# Tuning a nanobody against the aromatic face of a cold-shock domain

A lone tryptophan marks this site on a cold-shock domain (CSD) protein from malvids. It shares a strand surface with three phenylalanines and a histidine, bordered by charged residues. The binder is a nanobody (VHH). All structures and binding effects described here are computed predictions, not measurements.

Target sequence, possibly one domain of a larger protein: MSDSGDRVTGKVKWFTDQKGFGFITPDDGGEGVFIHQSSIRSDGFRSLGEGEEVEFIIESDGSRTKAANVTGPNGNPIQRTSR

Starting nanobody: QVKLQQSGGGLVQPGGSLRLSCAASESISSYNLVGWYRQAPGNQRELVATIYTARFIGYADSVKGRFTISRDNAKNTVYLQMNNLEPGDTAVYYCNLDIFDEDPIEEDYWGQGTQVTVSS

This is the structural model for those sequences.
Amino acid sequence: MSDSGDRVTGKVKWFTDQKGFGFITPDDGGEGVFIHQSSIRSDGFRSLGEGEEVEFIIESDGSRTKAANVTGPNGNPIQRTSR
Amino acid sequence: QVKLQQSGGGLVQPGGSLRLSCAASESISSYNLVGWYRQAPGNQRELVATIYTARFIGYADSVKGRFTISRDNAKNTVYLQMNNLEPGDTAVYYCNLDIFDEDPIEEDYWGQGTQVTVSS
């Protein structure tokens, strides 16, 4: 909704490792938000799993939104340090 | 139905530059994700750079600061400017156009691949 930098919570709707992008469903029921692997904060692989809980910032270009600074709950990095 | 023709690869010395082009047979303005990927022998294809919509650009950590992706919708072409090339950049580079919304729509198109070789 706003791109003021507020962090929101959501769940990964889907993510494809092959192309490094997916979509997040915000917990507040808002519009789905695009996520690119370069915005994932991770201790290892920048990957997400369907249904995974995340926190993020919504950025807008005026018509579409994307997630930025994507972490796990409470700002913790995504845990992908072991395969 | 969209056909992608790549060009601009080749052999270059370390520290050199190349500009890859990916020309589409039709308008690309409706594709909301465009990108470059690369694959070296024996490795999985990896993301290099993407543009989502008009403004959201993502780069692999290994190329950030050296590579620049751009798109020119008027020319139906996607570019990858590669500067300060290193031997580790040697790979076949592929462009990709994708269109989707919140649902995973598997409508995408790939270029034929362009070899880039960085060797002294």

Numbering runs sequentially along each chain, with no antibody scheme. Each variant is made from, and compared with, the best design so far, called the parent.

## CDR3 and CDR2 around the aromatic patch

Glu102Asp, in CDR3, makes no real difference to the calculation. Both residues form backbone hydrogen bonds with target Lys13 and Trp14 and rest against target Phe23. The shorter acid adds a salt bridge to that lysine, but exposed ion pairs often do little more than repay the cost of shedding water. The parent keeps glutamate.

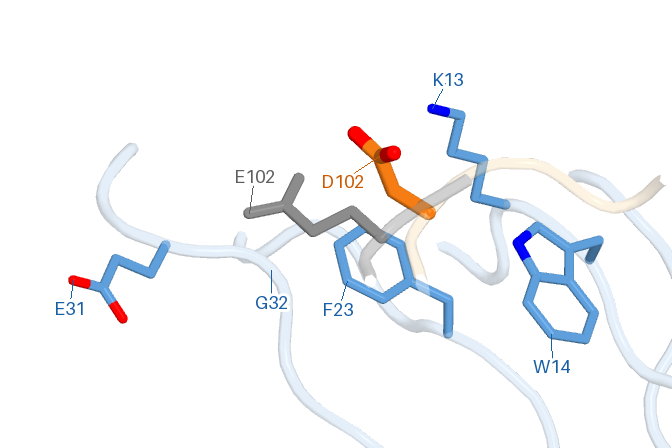
Glu102Asp is shown with the old side chain in gray, the new one in orange, and target residues including Lys13, Trp14 and Phe23 in blue. Dashes in these pictures mark polar contacts in a single prediction; the text goes by what most predictions agree on, which may be fewer bonds.

Tyr52Leu, in CDR2, comes out level with the parent and is not kept. Leucine preserves the contact with target Phe34 and reaches target Arg64, as binder Phe56 now does, while binder Leu47 leaves target His36. An aromatic ring seems dispensable at position 52.

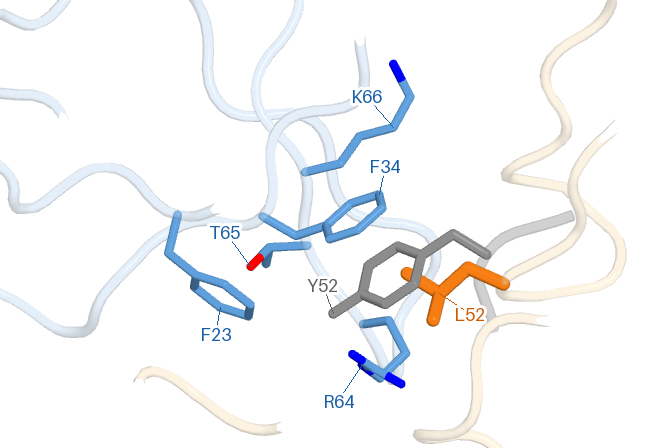
Tyr52Leu is shown with target Phe23, Phe34 and Arg64.

The calculation is indifferent to Asn96Gln, at the base of CDR3, so asparagine stays. Either amide only grazes target Lys19, and the extra methylene finds no new partner.

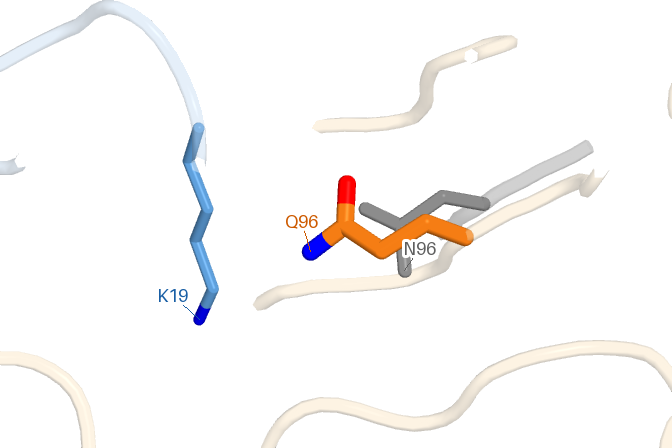
Asn96Gln appears beside target Lys19.

Tyr52Thr is neither favored nor disfavored, leaving the parent in place. Threonine still meets target Phe34, but its neighbors rearrange. Binder Tyr31, Ala54 and Phe56 pick up target Arg64 as binder Thr53 releases it, and target Asp61 loses its hydrogen bond to binder Thr53 and its contact with binder Arg55. The gains and losses may cancel.

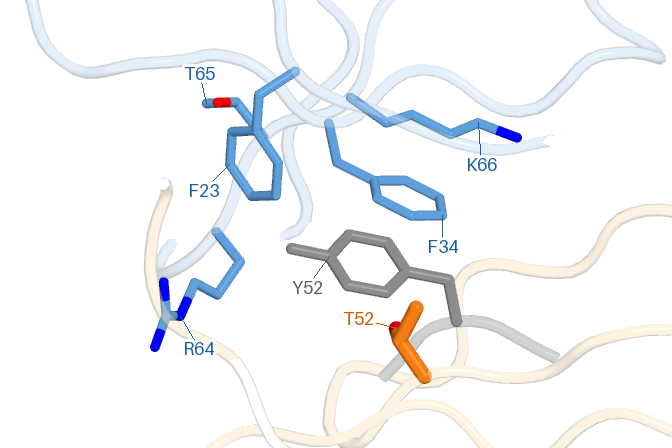
Tyr52Thr is drawn with target Phe23, Phe34 and Arg64.

## The two flanks: target Ser60 to Lys66, and Trp14

Phe56Glu, in CDR2, is disfavored by the calculation and dropped. The parent's ring lies across target Ser60, Asp61, Thr65 and Lys66. The variant cannot be placed reliably on the target, so its contacts are unknown. Losing a broad packing surface and bringing an acid near the target's aspartate are both plausible costs.

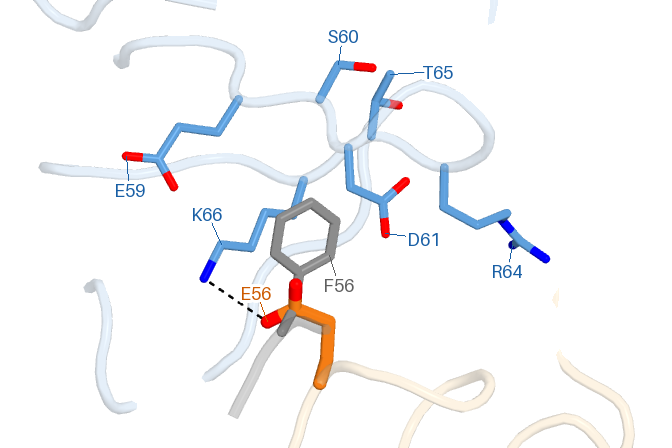
Phe56Glu is shown with target Ser60, Asp61, Thr65 and Lys66.

The calculation favors Pro104Arg, in CDR3, and this variant becomes the parent. Proline sits against target Trp14, whereas arginine hardly reaches it, and binder Glu102 loses its backbone hydrogen bond to target Lys13. These contacts do not explain the gain. Releasing proline's constraint on the loop is one possibility.

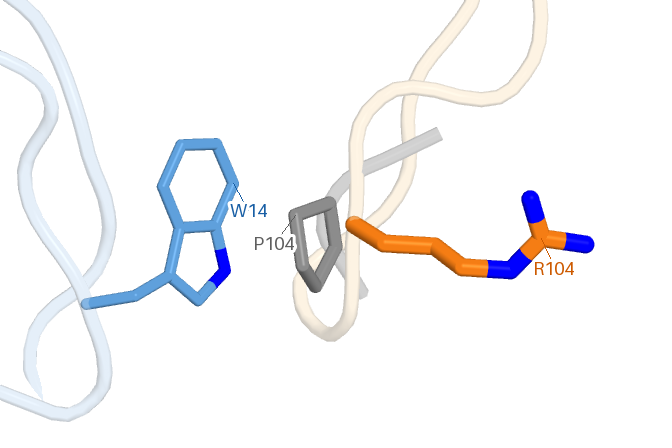
Pro104Arg appears next to target Trp14.

Ile105Phe, one step along CDR3, ties with the new parent and is set aside. Isoleucine touches target Phe21, but the larger ring finds no lasting partner, and binder Tyr37 loses its hydrogen bond to the backbone of target Lys19. This parent appears to tolerate both losses.

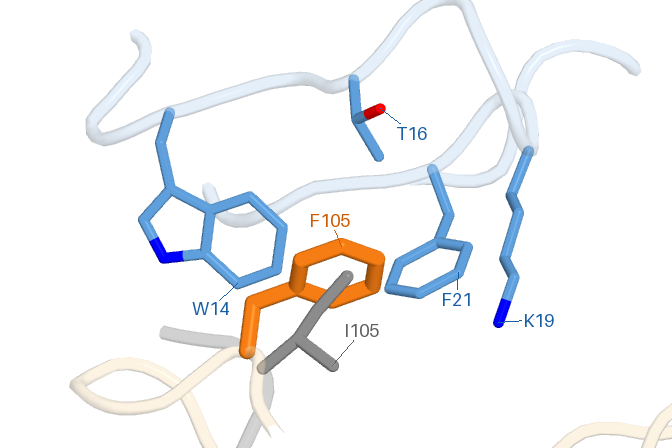
Ile105Phe is drawn with target Trp14, Lys19 and Phe21.

Tyr52Ser + Phe56Ser is disfavored, and neither change is kept. Binder Ser52 still touches target Phe34, but Ser56 gives up the ring's contacts on the flank and meets target His36 instead. Among other shifts, binder Leu33 leaves target Phe34 and binder Tyr37 loses its hydrogen bond. Removing the ring at 56 is a reasonable suspect, although the two changes cannot be separated here.

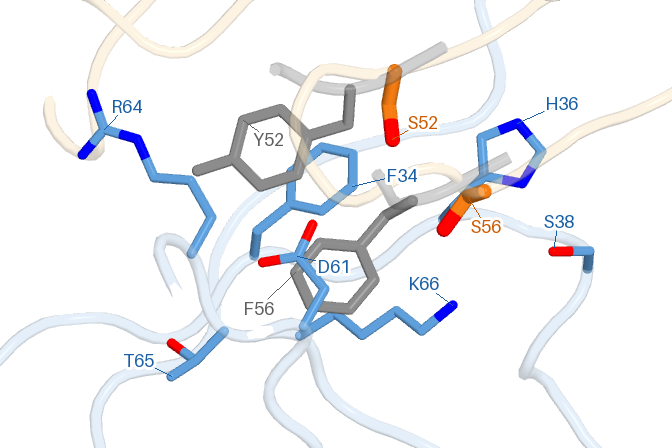
Tyr52Ser + Phe56Ser is shown with target Phe34, His36, Asp61, Thr65 and Lys66.

The calculation also disfavors Phe56Gly + Ile105Pro, so the parent stands. Of the phenylalanine's contacts, glycine retains only a faint one with target Lys66, and proline does not hold isoleucine's contact with target Phe21. Both changes also alter backbone flexibility, so either could contribute.

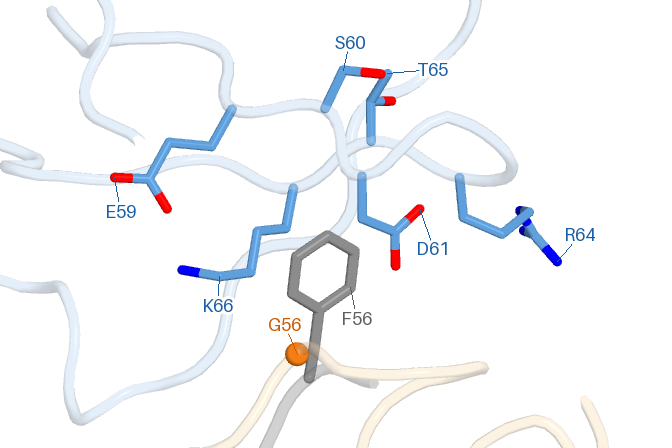
Phe56Gly is drawn with target Ser60, Asp61, Thr65 and Lys66.

## CDR2 and the region around target Lys19

Tyr52Val is disfavored by the calculation and discarded. Valine keeps the contact with target Phe34, but binder Leu33 loses it, and binder Phe56 trades target Asp61 and Thr65 for His36. A new salt bridge from binder Glu106 to target Lys19 does not appear to compensate. Leucine and the similarly branched threonine are tolerated in the earlier parent, so the disturbed neighbors are a likelier cause than size or branching alone.

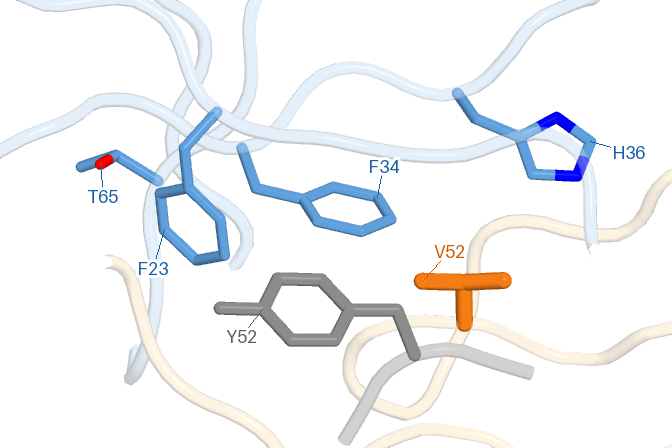
Tyr52Val appears with target Phe34, His36 and Thr65.

Arg55Asn, in CDR2, leaves the prediction about where it is and is not adopted. Both side chains lean on target Asp61. Arginine forms no salt bridge there in the model, which may be why its charge is expendable.

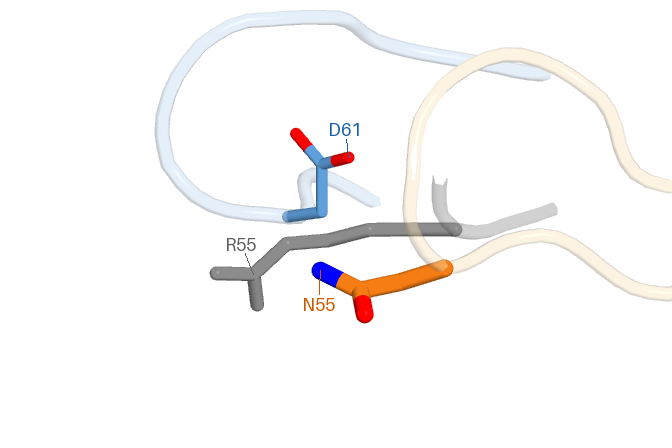
Arg55Asn is shown beside target Asp61.

Asn96Trp is disfavored and goes no further. In this parent, asparagine hydrogen-bonds to target Lys19. Tryptophan exchanges that bond for contact with target Phe21, while binder Ile105 loses that same ring and binder Leu33 loses target Phe34. Given the earlier tolerance of glutamine, a modest amide seems to fit where a bulky indole displaces its neighbors.

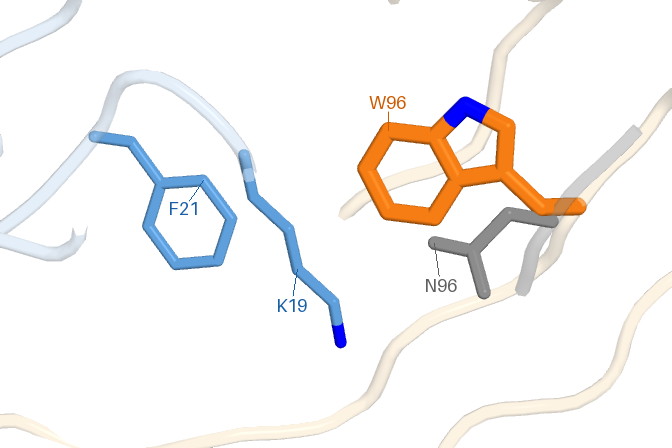
Asn96Trp is drawn with target Lys19 and Phe21.

Thr50Gln + Arg104Phe, spanning CDR2 and CDR3, is disfavored by the calculation. Glutamine keeps threonine's hydrogen bond to target His36 and adds one to the backbone of target Lys19, while phenylalanine meets target Trp14 more fully than arginine does. Binder Tyr37 loses its own bond to that backbone, so the new one may be merely a replacement. The contacts do not clearly explain the result or single out either change, and both are dropped.

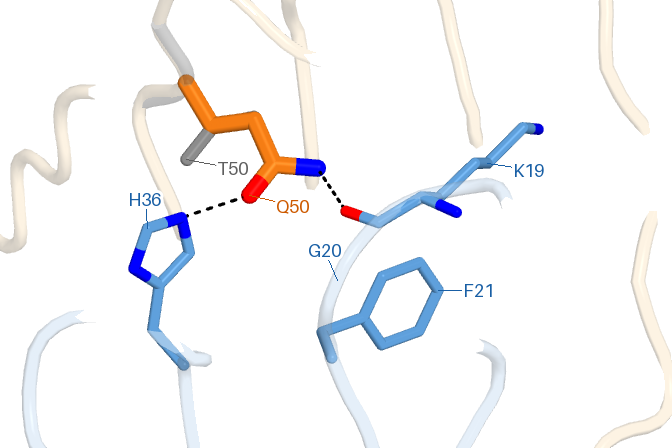
Thr50Gln appears with target Lys19, Phe21 and His36.

## CDR1 and CDR3 over the target's rings

Tyr31Arg + Ala54Arg is favored by the calculation, and both changes enter the parent. In CDR1, Tyr31 has no stable partner, whereas Arg31 lies against target Phe23 and Arg64. Arginine's flat, charged end suits an aromatic ring, which may offset the nearby like charge. Position 54, in CDR2, makes no consistent contact before or after, but neither change is tested alone, so the credit belongs to the pair. Elsewhere, binder Phe56 gains target Arg64, and binder Asp98 settles against target Lys19 as binder Tyr37 lets go of it.

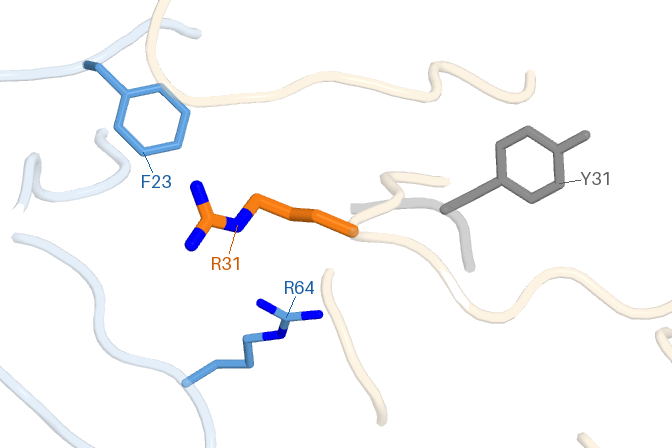
Tyr31Arg is shown with target Phe23 and Arg64, with the old binder laid onto the new pose.

The calculation disfavors Ile105Ala, so isoleucine stays. In this parent it spans target Trp14 and Phe21, and alanine holds neither. Hydrogen bonds from binder Thr50 to target His36 and from binder Asp103 to target Trp14 also disappear. Phenylalanine loses contact without penalty in an earlier parent, so the cost here may reflect the added tryptophan contact or a need for bulk to support the loop.

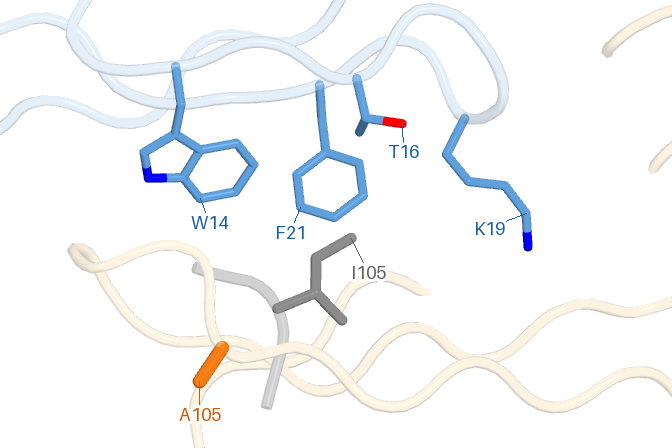
Ile105Ala is drawn with target Trp14, Lys19 and Phe21.

Leu33Val, in CDR1, is strongly favored by the calculation and is carried forward. Leucine touches target Phe21 and Phe34, while valine touches only the first. Binder Tyr37 regains its packing and hydrogen bond with target Lys19, and binder Phe100 exchanges target Phe34 for Trp14. Some contacts go, including a salt bridge from binder Glu102 to target Lys13. The shorter side chain may let the surfaces seat better, though the contacts alone do not account for so large a gain.

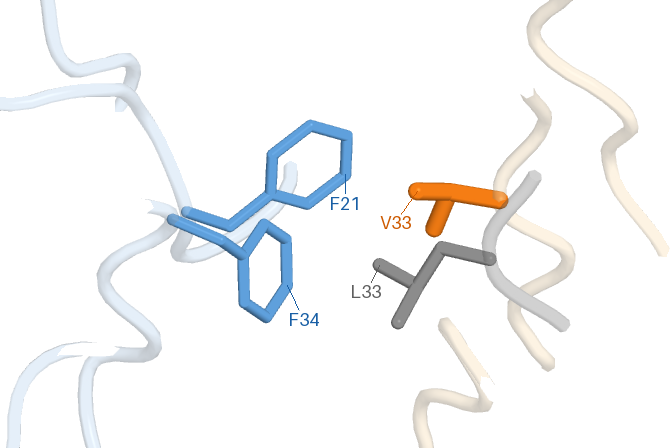
Leu33Val appears with target Phe21 and Phe34.

## The interface as a whole

The best design carries Tyr31Arg + Leu33Val + Ala54Arg + Pro104Arg. The calculation favors it over the starting nanobody by a large margin, and its interface is predicted with confidence.

Final sequence: QVKLQQSGGGLVQPGGSLRLSCAASESISSRNVVGWYRQAPGNQRELVATIYTRRFIGYADSVKGRFTISRDNAKNTVYLQMNNLEPGDTAVYYCNLDIFDEDRIEEDYWGQGTQVTVSS

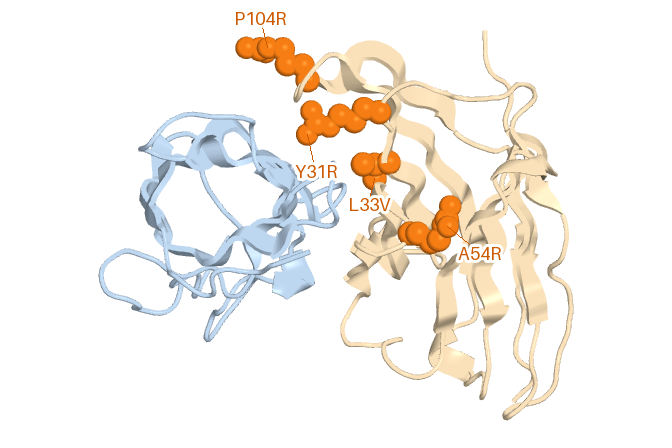
The whole final complex is shown with the target in pale blue, the binder in pale orange, and side chains that differ from the start as orange spheres.

The predictions favor well-fitted hydrophobic cover for the target's rings: binder Phe100 across target Trp14, Phe21 and Phe23, binder Ile105 against the tryptophan, and a compact valine at 33. They also favor keeping binder Phe56 along the target's Glu59 to Lys66 flank, since every variant that replaces it fares worse. Arginine is preferred to proline at 104, and the arginines at 31 and 54 are favored as a pair.

Polar partners surround this center in the model. Target Lys19 takes hydrogen bonds from binder Tyr37 and Asn96 and salt bridges from binder Asp98 and Asp108. Binder Asp103 pairs with target Lys13, binder Thr50 with target His36, binder Thr53 with target Asp61, and the binder's own Asp61 with target Arg46. Most of these, like Phe100, are never varied, so their importance is inferred from the structure.

Binder positions 55 and 102 accept the polar replacements tried, and 52 accepts leucine or threonine in the starting design. The predictions argue against an acid or, probably, a tiny residue at 56, and against valine at 52, tryptophan at 96 and alanine at 105. On this surface, they seem to favor a side chain that leaves its neighbors well placed over one that simply adds contacts.